How can one small protein suit a site where arginines and glutamates crowd together beside nonpolar side chains? A charge that attracts one neighbour may repel the next. This is the problem a NUDIX domain-containing protein from Clostridium poses for a nanobody. All structures and binding effects here are model predictions, not experimental findings.

Target: MAKRRSKEVRVLSKLRARAIIPYEECILLIHRIREEQGAKLDYYVFPGGGVEDGENEEQCVIREVYEELGIDIKVCREIYRLRNNGEVEIFFLAEYIGGEIGTGNGAEFLCKDNGVYIPTIVPINKLKDIPLIDVVRDTLVSDLYRYKRFDCIKKREL

Starting nanobody: QVQLQESGGGLVQAGGSLRLSCAASGSIFSNGPRGWYRQAPGKQRELVAAIIGGQPPDYANSVKGRFTISRDNAANTVYLQMNSLKPEDTAVYYCNVLNDDYSSDMDDYWGQGTQVTVSS

Predicted complex (target, then binder):
Amino acid sequence: MAKRRSKEVRVLSKLRARAIIPYEECILLIHRIREEQGAKLDYYVFPGGGVEDGENEEQCVIREVYEELGIDIKVCREIYRLRNNGEVEIFFLAEYIGGEIGTGNGAEFLCKDNGVYIPTIVPINKLKDIPLIDVVRDTLVSDLYRYKRFDCIKKREL
Amino acid sequence: QVQLQESGGGLVQAGGSLRLSCAASGSIFSNGPRGWYRQAPGKQRELVAAIIGGQPPDYANSVKGRFTISRDNAANTVYLQMNSLKPEDTAVYYCNVLNDDYSSDMDDYWGQGTQVTVSS
Repeated sequence: MAKRRSKEVRVLSKLRARAIIPYEECILLIHRIREEQGAKLDYYVFPGGGVEDGENEEQCVIREVYEELGIDIKVCREIYRLRNNGEVEIFFLAEYIGGEIGTGNGAEFLCKDNGVYIPTIVPINKLKDIPLIDVVRDTLVSDLYRYKRFDCIKKREL
Repeated sequence: QVQLQESGGGLVQAGGSLRLSCAASGSIFSNGPRGWYRQAPGKQRELVAAIIGGQPPDYANSVKGRFTISRDNAANTVYLQMNSLKPEDTAVYYCNVLNDDYSSDMDDYWGQGTQVTVSS
């Protein structure tokens, strides 16, 4: 009988993947409109979501973007990583390579019990004017000012 | 399942202040709104305050200028500072994090509530 020290089982961190998808002088986002307890909430998110069993982070973001925007992407590389109390969210720079924007599940409007998902093309110079996760938005705007091109942005942990 | 836990409620006299905190029992990460809601006896639950991104928070008209919502990203905690409390603020206060994933069937995250009682 082998002696073993007791090990604490660590809960694996939940992993999410998002895409930053340039399109001309814009990026592709999801505009969310929800009603919650009589309040209308209007905000934006980067396309993406939680990594499921049987896929890696790149496969996740490709699947999510297809579902939400109806497009095919090429994942170029990770450029941002958020860590928060054991949770990890990875932001991939991605290239739009096919499909027609806005043809995901439910096409023009994706209506669910938790509200509406609207594929949206947002000019980079308007990003500060919309409710979008600020640490990523502000870093991206700053990096584009500094490095001039998406493909020149240096990987950052946020 | 990750649970949200409110704290900081209690009994306070009119004109007083309370600070509510909302902490997760595990890892939560969502790009969706974080908010505080309240429910008085016999009433429907209503929005008090919500934040997302770096935009100014959204407040119910009845609390503007008196309540402040804030977020500590490092601690993954949302606060509600409640000043100049009135008896009509008496309610159970709930925090939430709205699920922002399209492909997930997961429900939004809600806390179990903390009682705030404002005596006249």

Numbering is sequential along each chain, not by an antibody scheme. Each candidate is made from, and compared with, the reference: the best design so far.

In the binder's CDR3 loop, D101 forms a salt bridge with target R18 and a hydrogen bond to the backbone of target G50. Is D101N predicted to be neutral for binding?

Result: No, it is predicted to be highly detrimental, and the reference stands. The candidate cannot be placed reliably on the target. Losing the charge opposite R18 may be the cause, at least in this version of the loop.

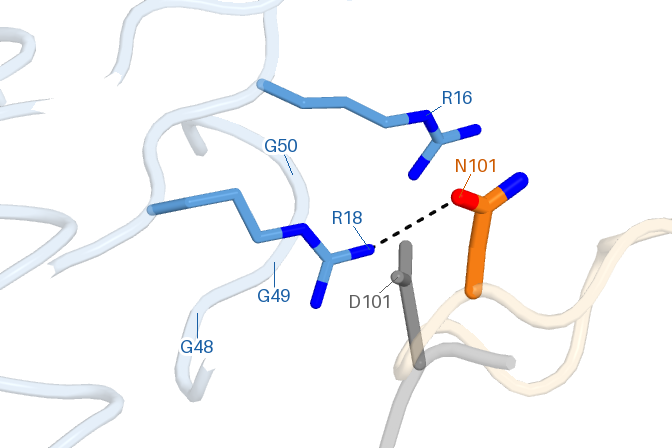
D101N near target R16, R18 and G50, with the old side chain gray, the new orange and target residues blue. Dashes in these pictures mark polar contacts in a single prediction; a bond that most other predictions lack is treated as absent in the text.

In CDR1, F29 lies against target R16, N84, E87 and E89, its backbone hydrogen-bonding to R16 and E87. Does F29S reduce predicted binding?

Result: No, predicted binding increases, and this becomes the reference. S29 still touches target R16, while binder S27 gains hydrogen bonds to R16 and binder S30 to target E89. Despite bonds lost elsewhere, a smaller residue may let the loop settle better against this polar patch.

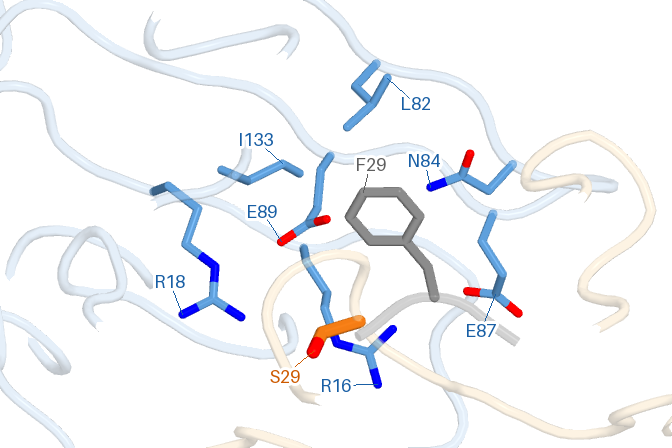
F29S beside target R16, N84, E87 and E89.

CDR3's D105 only grazes target N114. Is it true, as a colleague thinks, that the D105G candidate is modelled to bind more poorly?

Result: Yes, the prediction agrees, and D105 stays. Glycine makes no lasting contact, and binder S103 loses a hydrogen bond to target E52. Added flexibility may unsettle the loop.

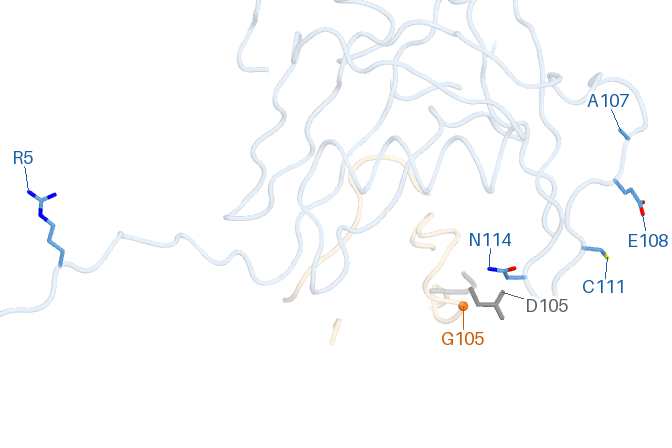
D105G near target E108, C111 and N114.

G32 in CDR1 brushes target Y43. If G32M were made, would predicted binding suffer?

Result: No, it is expected to hold steady, and the reference is unchanged. Methionine merely skims target R16, and gains and losses elsewhere seem to cancel.

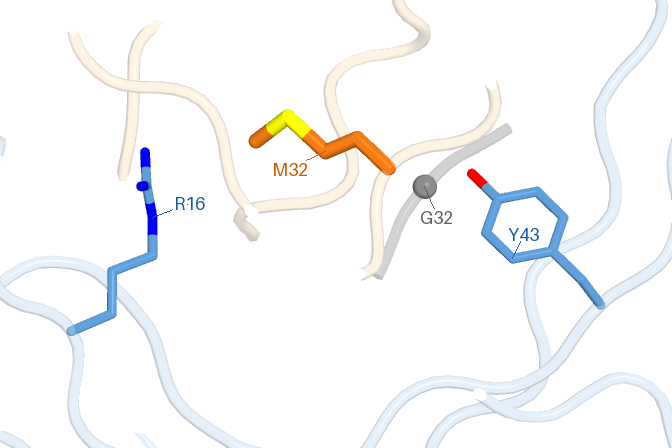
G32M with target R16 and Y43.

CDR3's D108 sits near target E36, another negative charge. Plainly put, does D108E help or harm modelled binding?

Result: It harms modelled binding and is dropped. E108 forms a salt bridge with target R34 but remains near E36, and binder N99 loses its backbone hydrogen bond to R34. The extra length may disturb the arrangement around that arginine.

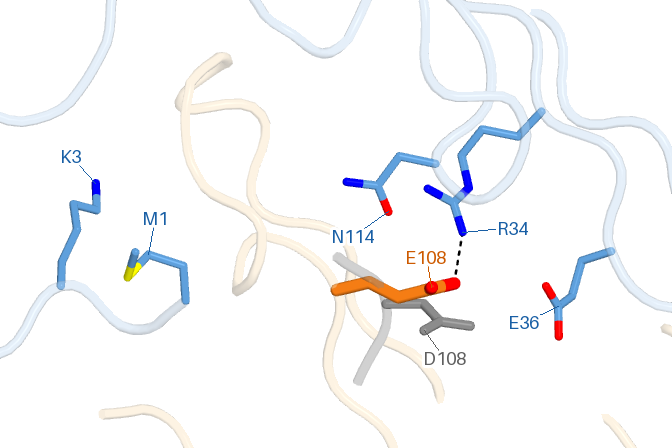
D108E with target R34, E36 and N114.

P57 in CDR2 has no consistent contact with the target. Does P57T strengthen the binder's predicted hold?

Result: Yes, predicted binding is far stronger, making this the reference. T57 rests against target P131, and binder S29 gains hydrogen bonds to target R18 and E89. Replacing rigid proline may both add contact and let the binder seat differently.

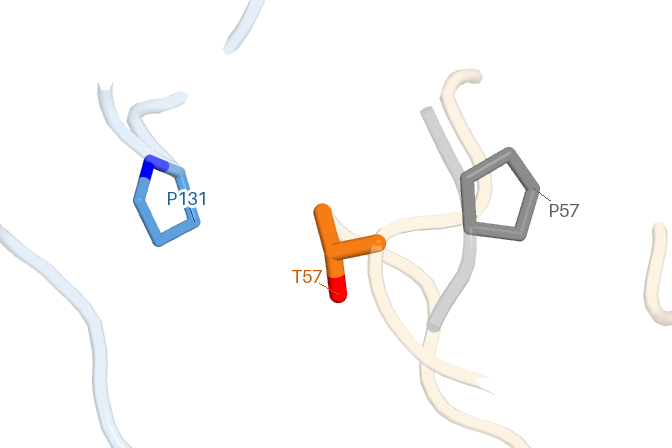
P57T beside target P131, with the old binder laid onto the new pose.

CDR3's M106 also lacks a steady partner on the target. Is M106W neutral as far as computed binding goes?

Result: Yes, it is computed to be about neutral, and M106 stays. Tryptophan reaches target R32, R34, N114, G115 and Y117 and hydrogen-bonds to the N114 backbone. The contacts do not explain why this brings no gain.

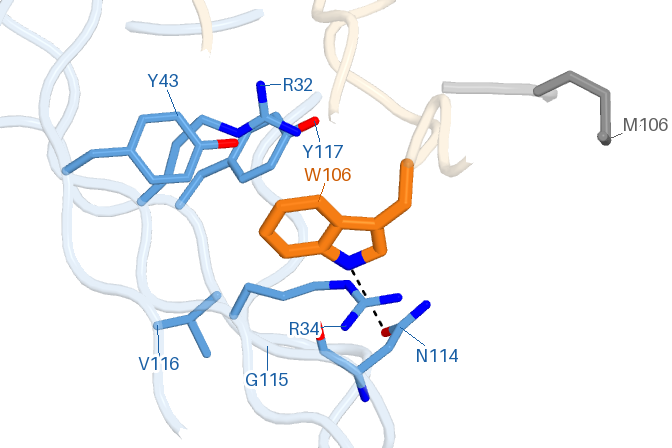
M106W among target R32, R34, N114 and Y117, with the old binder laid onto the new pose.

In CDR1, I28 grazes target R16 and E87, while S29 touches R16 and hydrogen-bonds to target R18 and E89. CDR3's S103 hydrogen-bonds to target E64. Do I28T, S29N and S103I together reduce predicted binding?

Result: Yes, predicted binding falls, and none is kept. The binder shifts: T28 and N29 bond to target E87, S27 loses its bonds to target R16 and E87, and I103 finds no stable partner. Isoleucine may suit the acidic patch poorly, but no single edit can be blamed.

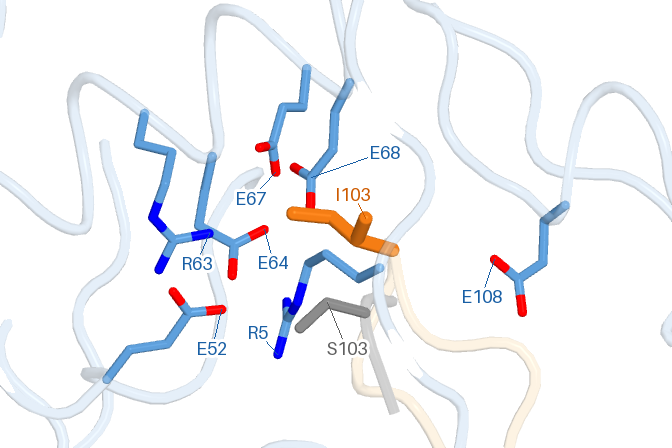
S103I near target R63, E64, E67 and E68.

CDR2's I52 nestles against target Y43, P131 and I133. Would a colleague be justified in expecting I52P to bind more poorly?

Result: Yes, modelled binding is weaker, so I52 stays. Proline keeps Y43 and P131 but loses I133, and the binder shifts. Isoleucine probably fills this nonpolar patch better.

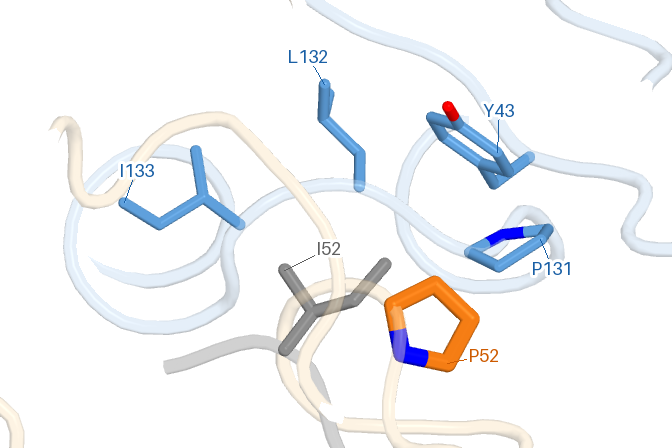
I52P with target Y43, P131 and I133.

Next along CDR2, G53 lightly touches target I133 and D134. If G53F were made, would computed binding suffer?

Result: Yes, computed binding suffers, and glycine remains. The ring contacts target Y43, P131, L132 and I133, but the binder moves and CDR1 loses some contacts with target R18 and E89. Making room for the ring may cost more than it earns.

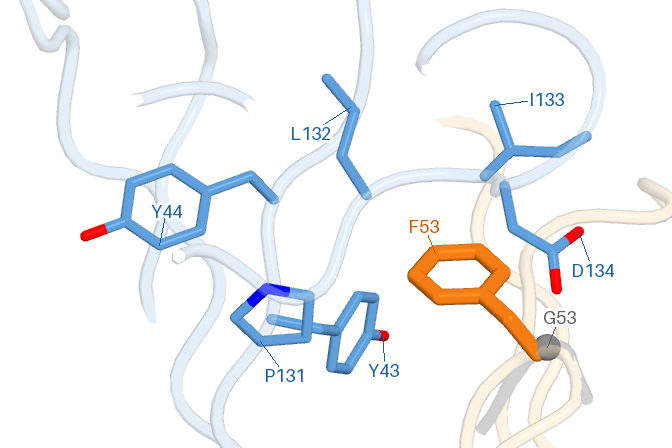
G53F near target Y43, P131 and I133, with the old binder laid onto the new pose.

CDR3's D100 forms a salt bridge with target R32, hydrogen-bonds to Y43 and lies against Y43 and V45. Is D100W predicted to help or harm?

Result: It is predicted to harm binding greatly and is discarded. No dependable pose emerges. A bulky, uncharged ring probably cannot replace a small acid among arginines.

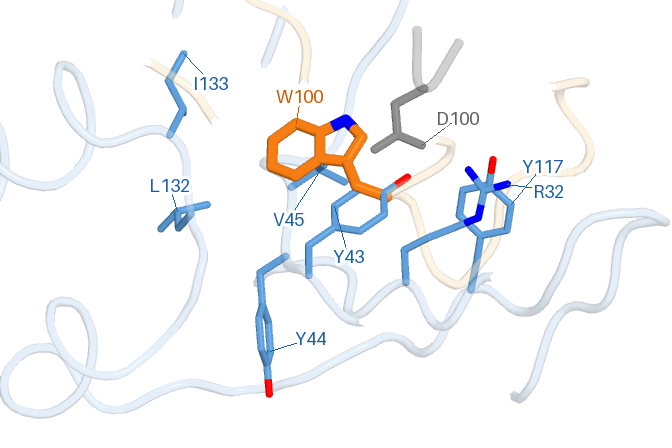
D100W near target R32, Y43 and V45, with the candidate laid onto the earlier pose.

The backbone of CDR2's G54 hydrogen-bonds to target D134. In CDR3, D101 pairs with target R16 and R18, while Y102 contacts target E67, E68, L110, K112 and Y117. Do G54N, D101N and Y102G together strengthen the predicted hold?

Result: Yes, predicted binding strengthens, and all three enter the reference. N54 keeps the D134 bond, and N101 hydrogen-bonds to target R16 and, backbone to backbone, G50. G102 touches little, but binder S103 gains backbone bonds to target E64 and E68. Since D101N alone fares badly in the starting design, context appears to matter. Glycine may let the loop rearrange, though its contribution is not isolated.

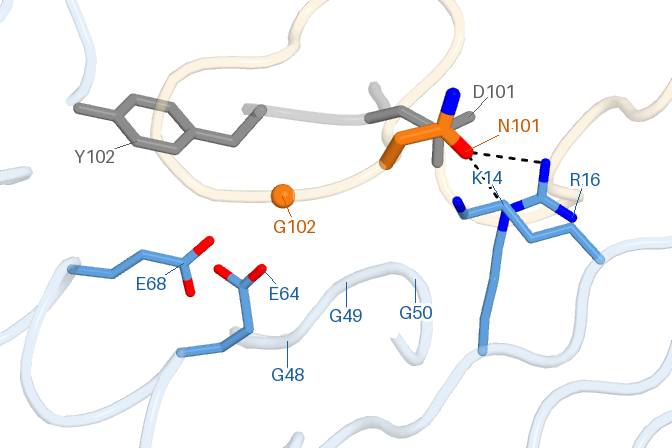
Y102G and D101N near target R16, G50, E64 and E68.

Binder D108 now forms a salt bridge with target R34. Is D108N a neutral edit for modelled binding?

Result: No, it is modelled as detrimental, and D108 stays. Asparagine hydrogen-bonds to target E36 instead, and binder Y37 also loses its bond to R34. The amide apparently cannot make up for the charge pair.

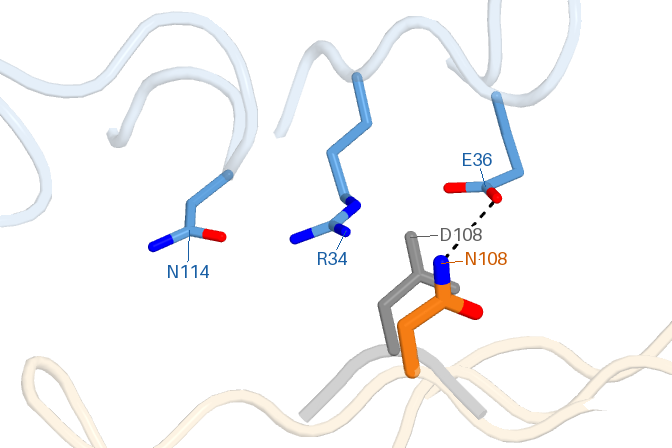
D108N with target R34, E36 and N114.

Binder D100 now holds target R18 through a salt bridge and a backbone hydrogen bond, close to negatively charged target E68. Is it true that D100L is predicted to bind more poorly than the reference?

Result: Yes, predicted binding is far poorer, with no reliable pose, so D100 remains. Pairing with arginine probably outweighs any repulsion from E68.

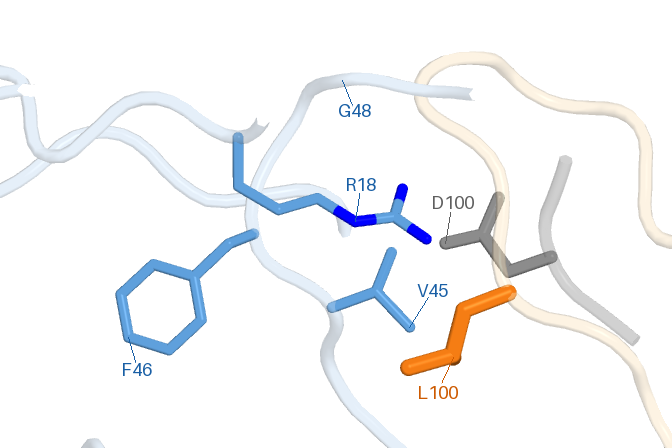
D100L near target R18, V45 and F46, with the candidate laid onto the earlier pose.

Binder G53 skims target I133 and D134, CDR3's L98 rests on target R34 and Y43, and binder D108 pairs with R34. If G53P, L98S and D108L were made together, would predicted binding suffer?

Result: Yes, predicted binding suffers severely, and the reference stands. The binder docks differently, with P53 on target P131, S98 scarcely reaching target L41, and L108 against target E36, A39 and L41. Losing partners for R34 is a plausible cause, but the edits cannot be separated.

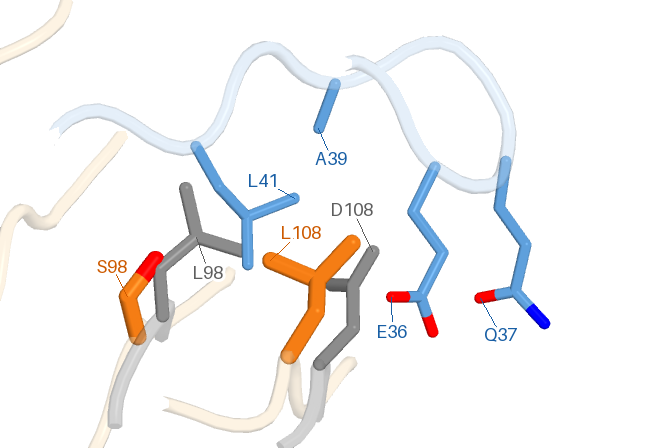
D108L and L98S near target E36, A39 and L41, with the old binder laid onto the new pose.

CDR1's P33 sits against target L41 and Y43. Does P33F strengthen the computed hold on the target?

Result: No, computed binding gets much weaker, and proline stays. Phenylalanine touches the same residues, while binder Y37 loses its hydrogen bond to target R34. The contacts hardly explain so large a drop; proline may help shape the loop.

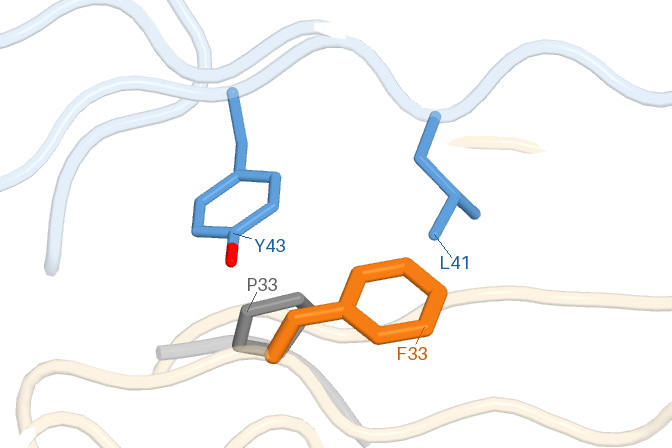
P33F with target L41 and Y43.

The best design carries F29S, G54N, P57T, D101N and Y102G. It is predicted to bind far better than the start, with a confidently modelled interface.

Final nanobody: QVQLQESGGGLVQAGGSLRLSCAASGSISSNGPRGWYRQAPGKQRELVAAIIGNQPTDYANSVKGRFTISRDNAANTVYLQMNSLKPEDTAVYYCNVLNDNGSSDMDDYWGQGTQVTVSS

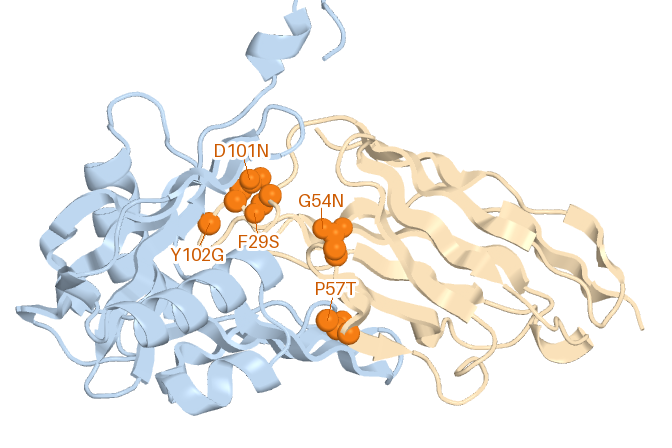
The final complex, with the target pale blue, the binder pale orange and side chains that differ from the start as orange spheres.

What does this target want? In CDR1, the predictions favor small polar residues, with S27, S29 and S30 hydrogen-bonding across target R16, R18, E87 and E89, and compact P33 against target L41 and Y43. In CDR2, they favor nonpolar I52 and threonine at 57 against target P131, with glycine at 53.

In CDR3, they favor aspartate at 100 and 108, facing target R18 and R34, with L98 against R34 and D105 retained. N101 and G102 are supported only as a set with N54, in a design where binder S103 bonds to the target's acidic helix.

The predictions discourage large rings at binder positions 33 and 53, proline at 52, nonpolar residues at 100, and lengthening or neutralizing D108. Extra contact alone, as with W106, does not assure better predicted binding.